Target, the tRNA threonylcarbamoyladenosine biosynthesis protein TsaE from Nevskiaceae: MIPAARQTLIRALPDSAATEALGAELAPLLRRQPGGMIWLEGDLGAGKTTLARALLRTLGVQGAVRSPTYTLVEPYELEGGLRILHLDLYRLAEPEELYGLSVLDEAPPAAWWLVEWPQRGQGVLPAPDLCLRLAADGEGRCAELELPAAWGAALAAGIGQSVL

Starting binder, a 90-residue minibinder: SREERKKLFRRFLEMIQEFSEERGMPSGFLFFFLLSLFKRSEKDLEKLLDKYERAYARPLREYGYEDVESVFELMRELVEEYREFLRRQR

The predicted pose of the binder on its target:
Amino acid sequence: MIPAARQTLIRALPDSAATEALGAELAPLLRRQPGGMIWLEGDLGAGKTTLARALLRTLGVQGAVRSPTYTLVEPYELEGGLRILHLDLYRLAEPEELYGLSVLDEAPPAAWWLVEWPQRGQGVLPAPDLCLRLAADGEGRCAELELPAAWGAALAAGIGQSVL
Amino acid sequence: SREERKKLFRRFLEMIQEFSEERGMPSGFLFFFLLSLFKRSEKDLEKLLDKYERAYARPLREYGYEDVESVFELMRELVEEYREFLRRQR
């Protein structure tokens, strides 16, 4: 297997609906491999939770979805054996607290890590497969995505089904 | 000590990152194993290794990763080094 080349993509997000649409567009990528690391970066109010919620709901999560700021992690077991660990590290005191996660009591085959505030996990988190940076851009927001080039091609097509 | 444990974890993290980059493998596989390893006592290390070897072979092959044995060799190396670390802490 040859490592995929990486690229950076910029997306304008004029409103929260655009942020939700981006989350929905990213969701199918999580079914293309058994697991990975996603960083969601941005200040409070940048749209990280809105994007995470849209992504999770597109993959089949029901009910209310919010950042697990106090619980640290919220696990999801979805159709087809897809596992997602949604983390919010905003309140993380020490990166080493990640060793104590109860989800680690099992030995799951794979999982996606969806991590808000990943800088709080410095020294414990691996480099991400996908990094999204949400920032203000005029009256809306802008997303900067760093990802494998094949994923960027799928997003540019707008369907997430073809890989070059 | 706590500082020695932190240094060992960071070194292991660098090893799995380098391995994953060289092989085009998602970091999540080995990262979950790494965190699981650091949660365990010495008596549980062989059980952990056996469990991960059985659980990971099929998903790695389904991803298209042909050299599954090299992943298990890295896991064994990490377990042995962690076992040695734990023995030094006694």

The binder's second helix lies across a largely hydrophobic target surface that includes Tyr99, Leu104, Trp113 and Val124, with the first and third helices on its flanks. All structures and binding effects here are predicted, not measured. Each candidate carries swaps in the template, the best binder so far.

## Candidate 1

Problem: What's the verdict on F29S with Y52S?

Solution: Favourable: predicted binding improves, and this becomes the template. Binder Phe29, in helix 2, rested against target Pro34 and Ala110, while Tyr52, in helix 3, only grazed target Pro108. Both serines touch the target lightly. Shedding bulk may let the helices settle, though neither swap can claim the credit alone.

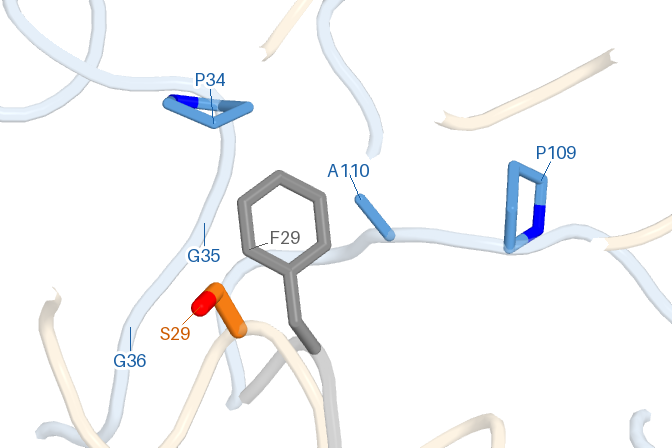
F29S near target Pro34, Gly35 and Ala110, with the old side chain gray, the new orange and target residues blue. The close-ups each come from a single predicted structure, whose polar contacts are dashed; the text counts only contacts that most of the models share.

## Candidate 2

Problem: Is binding worse or better with R10Y and F32N?

Solution: Far worse in the prediction, which finds no reliable bound arrangement. Binder Arg10 hardly reached the target, but Phe32 nestled among target Leu85, Val103, Leu104 and Trp113. Polar asparagine in that greasy pocket is the likelier culprit.

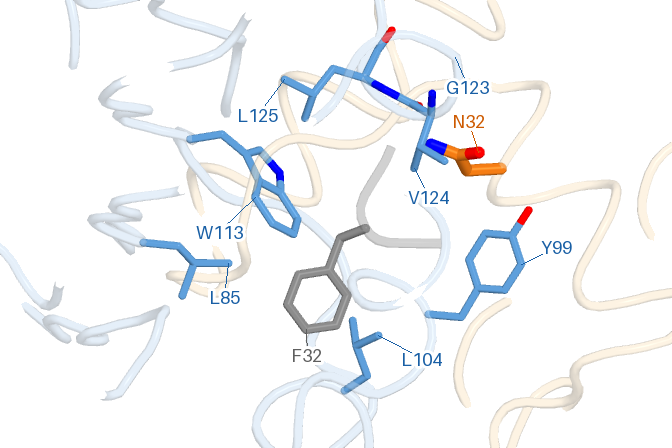
F32N, laid onto the template's pose, near target Leu85, Leu104 and Trp113.

## Candidate 3

Problem: Do F33I, S36P and K39R together compromise binding?

Solution: Yes, severely, as modelled. Binder positions 33 and 36 lose their faint contacts, while Arg39 keeps lysine's salt bridge to target Asp105. Proline may distort helix 2, which would fit binder Phe32 slipping off target Val103.

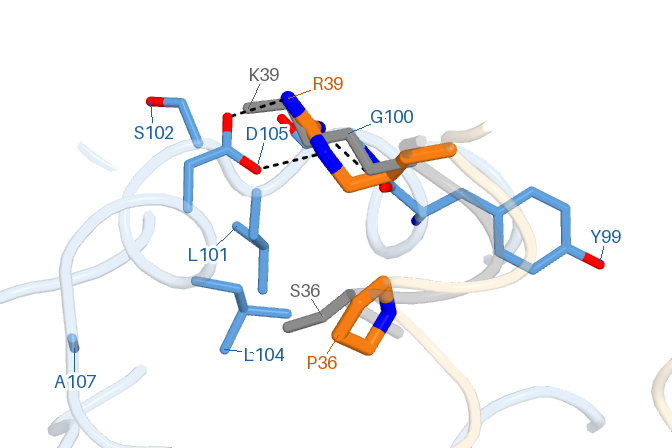
K39R and S36P near target Tyr99, Leu104 and Asp105.

## Candidate 4

Problem: Would F9H be preferred over the template?

Solution: Yes, it is predicted to bind better and is carried forward. In helix 1, binder His9 keeps phenylalanine's packing against target Tyr99 and Val124, and adds hydrogen bonds to Tyr99 and the Val124 backbone. A ring with polar atoms seems to satisfy both sides of this spot's chemistry.

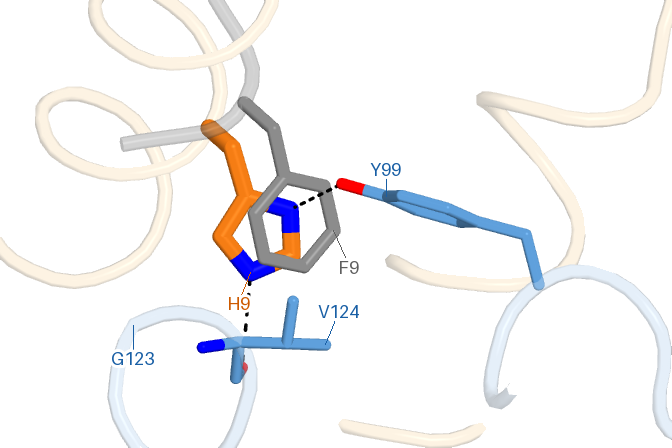
F9H beside target Tyr99 and Val124.

## Candidate 5

Problem: What is the expected affinity change for S27V?

Solution: A decrease. Binder Ser27, in the loop before helix 2, held target Asp129 through both side chain and backbone. Valine has no hydroxyl and leans on target Pro126 instead, and binder Gly28 also releases Asp129. The new packing apparently cannot repay those hydrogen bonds.

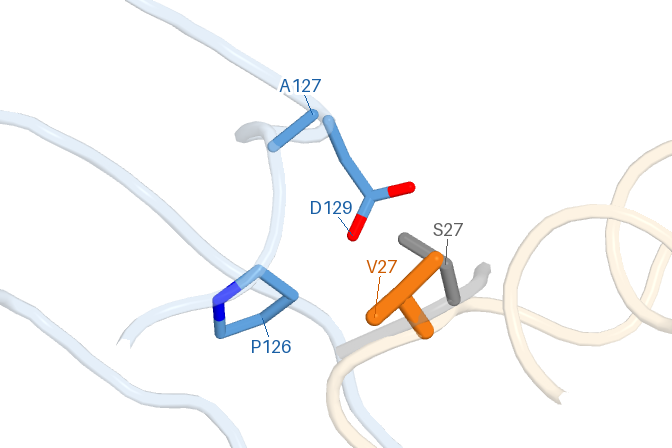
S27V near target Pro126 and Asp129.

## Candidate 6

Problem: How does binding shift, if at all, with S29H, S52L and Y63W?

Solution: Predicted binding shifts sharply downward. Binder position 29 trades target Gly35 for Pro34 and Ala110, position 52 trades Pro108 for Ala107, and position 63 loses Arg31. All three side chains grow, so crowding is plausible, but blame cannot be divided.

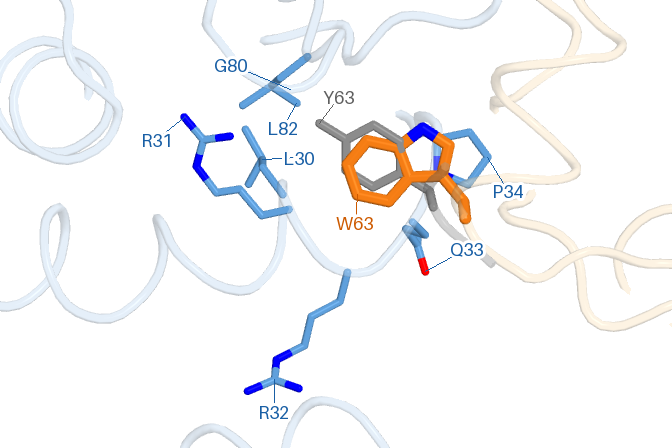
Y63W alongside target Arg31, Arg32, Gln33 and Pro34.

## Candidate 7

Problem: What's the verdict on S52W?

Solution: Strongly unfavourable, with much weaker computed binding. Tryptophan adds target Ala107 to serine's contact with Pro108, but binder Ser27 and Gly28 lose their backbone bonds to target Asp129. Although other hydrogen bonds form, the large ring probably nudges the binder out of its seat.

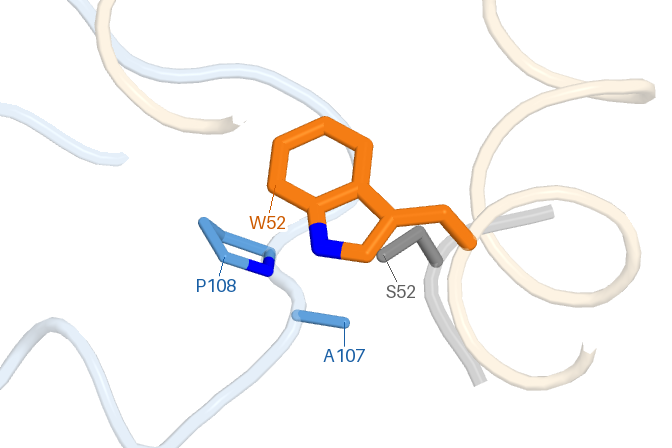
S52W next to target Ala107 and Pro108.

## Candidate 8

Problem: Is binding worse or better with S27H, K39N and S52V?

Solution: Worse, the prediction says. Binder His27 keeps the backbone bond to target Asp129 but lacks serine's side-chain bond. Neutral Asn39 reaches the target Tyr99 backbone yet forfeits the Asp105 salt bridge. Binder Val52 still meets target Pro108. Either polar loss could matter.

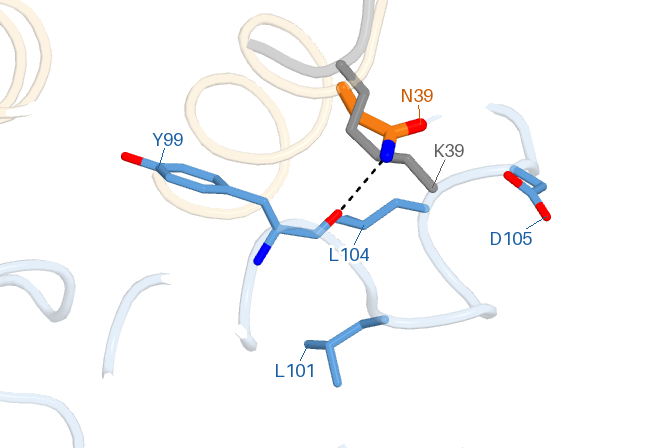
K39N near target Tyr99, Leu104 and Asp105.

## Candidate 9

Problem: Do F31W and F32W together compromise binding?

Solution: Yes, modelled binding weakens. Both binder rings keep their partners and reach further, Trp31 to target Leu87 and Leu98, Trp32 to target Arg83 and Ala111. Yet binder Leu35 leaves target Trp113. Two adjacent tryptophans may overfill the site, so extra contact need not mean better fit.

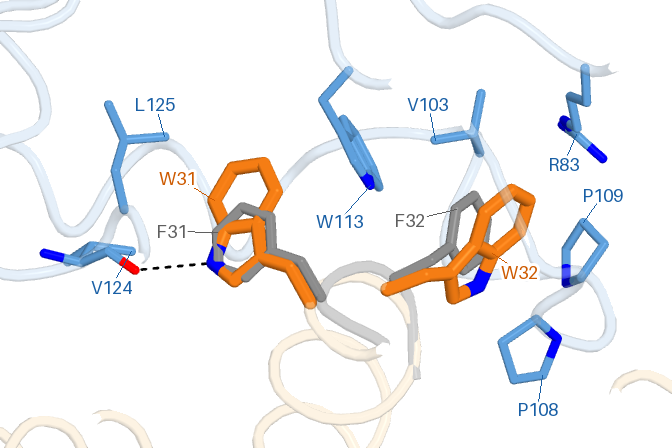
F31W and F32W around target Val103, Trp113 and Val124.

## Candidate 10

Problem: Would S29V, F32W and K39R together be preferred over the template?

Solution: Yes, this candidate is expected to bind better and becomes the template. Binder Val29 sits against target Gly35, as serine did. Binder Trp32, now with Phe31 as its neighbour, exchanges target Leu85 for Glu106 and keeps its other partners. Arg39 retains the salt bridge to target Asp105, and its several hydrogen-bond donors let it add the Tyr99 and Leu101 backbones. The gain belongs to the trio: F32W and K39R each appeared earlier in a losing combination.

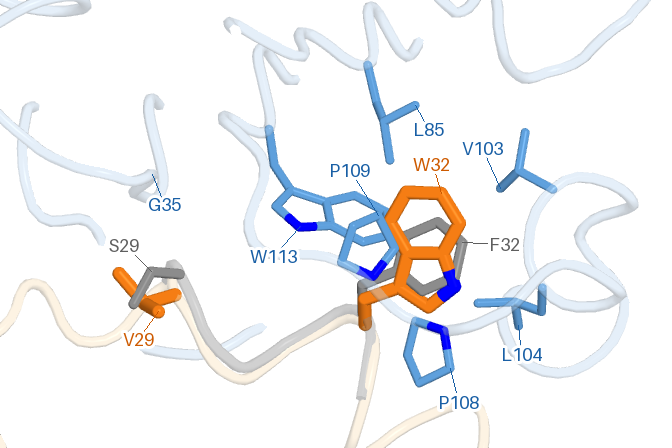
F32W and S29V with target Gly35, Leu104, Pro108 and Trp113.

## Candidate 11

Problem: What is the expected affinity change for E53M?

Solution: None to speak of, so the template stays. Neither glutamate nor methionine at this helix 3 position keeps in touch with the target, which probably explains the indifference.

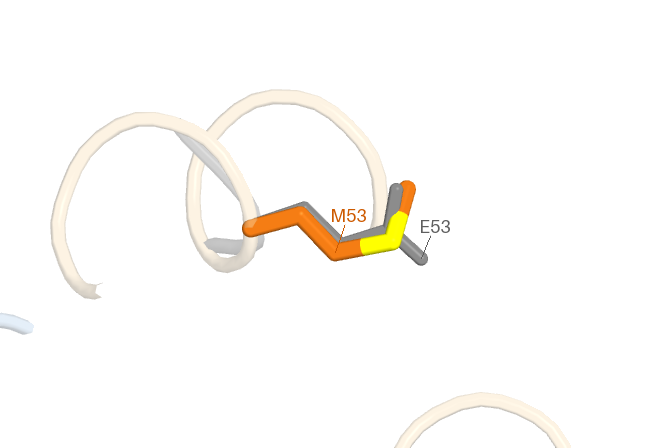
E53M, with no target residue close enough to draw.

## Candidate 12

Problem: How does binding shift, if at all, with H9N and W32I?

Solution: It falls steeply in the prediction. Binder Asn9 still hydrogen-bonds to target Tyr99 but loses histidine's packing against Tyr99 and Val124. Binder Ile32 keeps target Leu104, Pro108 and Trp113 while giving up Val103, Glu106 and Pro109. Both swaps remove a ring, suggesting that broad, flat surfaces matter at one or both positions.

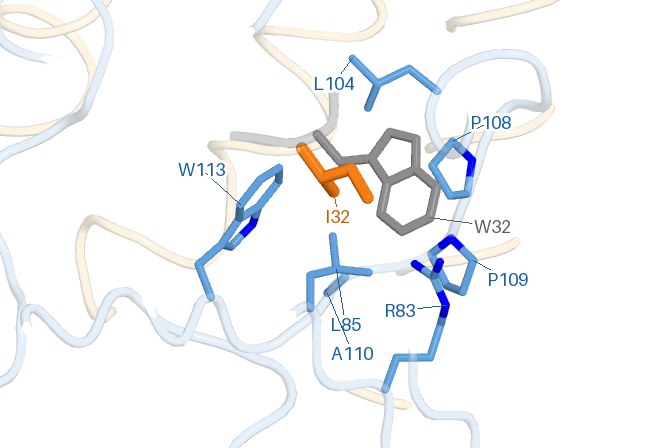
W32I near target Leu104, Pro108 and Trp113.

## Candidate 13

Problem: What's the verdict on R39L with A55I?

Solution: Unfavourable, with weaker predicted binding. Binder Leu39 still touches target Tyr99 but can make neither arginine's salt bridge nor its hydrogen bonds. In helix 3, Ile55 presses on target Ala107 and Pro109, where alanine made only glancing contact, and binder Trp32 loses target Val103 and Trp113. Lost charge, added bulk or both could be responsible.

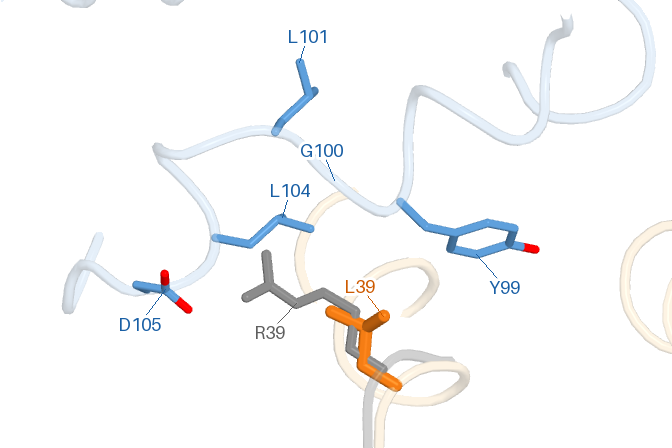
R39L near target Tyr99, Leu101 and Asp105.

## Candidate 14

Problem: Is binding worse or better with E62G?

Solution: Neither; computed binding is about the same, and the template stands. Binder position 62 has no lasting target contact before or after, so its side chain seems dispensable to the interface.

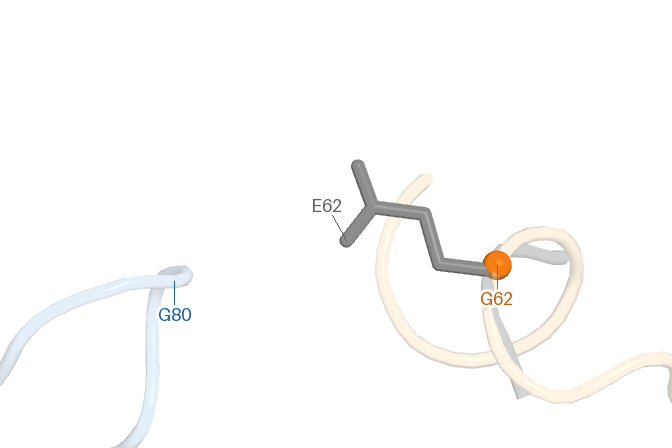
E62G near target Gly80.

## Candidate 15

Problem: Do R2K, L13M and F33I together compromise binding?

Solution: Yes, heavily, according to the prediction. Binder Lys2 drops arginine's salt bridge to target Glu94, and Met13 merely brushes target Leu125 and Pro126, where leucine sat snugly. Binder position 33 remains marginal, while Ser27 loses hydrogen bonds to target Ala127 and Asp129. A loosened helix 1 is one plausible explanation.

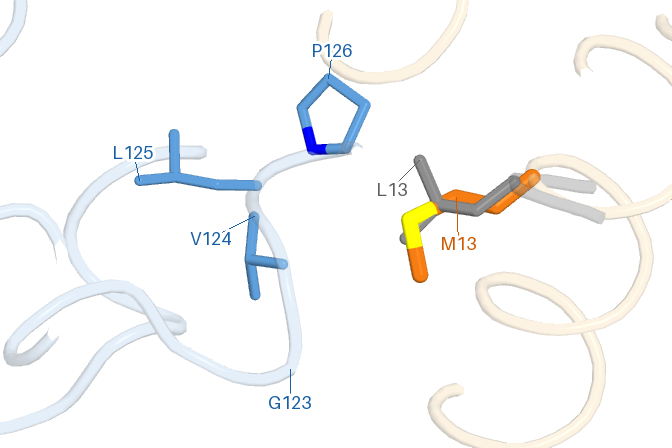
L13M beside target Val124, Leu125 and Pro126.

## What this target wants

The best design is candidate 10, which differs from the start by F9H, F29V, F32W, K39R and Y52S. It is predicted to bind far better than the starting binder, through a confidently modelled interface.

Final sequence: SREERKKLHRRFLEMIQEFSEERGMPSGVLFWFLLSLFRRSEKDLEKLLDKSERAYARPLREYGYEDVESVFELMRELVEEYREFLRRQR

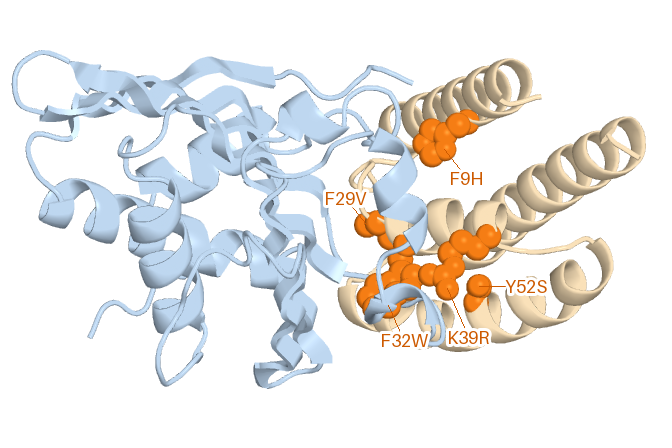
The final complex, with the target pale blue, the binder pale orange and side chains that differ from the start as orange spheres.

The predictions favour a hydrophobic core on binder helix 2: phenylalanine at 31, a large aromatic at 32, and Leu35 and Phe38, together covering target Tyr99, Leu104, Trp113 and Val124. Around it they favour polar anchors: histidine at 9 for target Tyr99 and Val124, serine at 27 for target Asp129, and a long, positive side chain at 39 for target Asp105.

Binder positions 29 and 52 appear to do best when small, while 53 and 62 tolerate the swaps tried. Binder Arg2, Leu13 and Tyr63 seem worth keeping, though each was changed only alongside other residues. The predictions argue against bulk at 52 and against losing the hydroxyl at 27. Less directly, they warn against proline within helix 2, paired tryptophans at 31 and 32, and removing the rings at 9 and 32 or the charge at 39.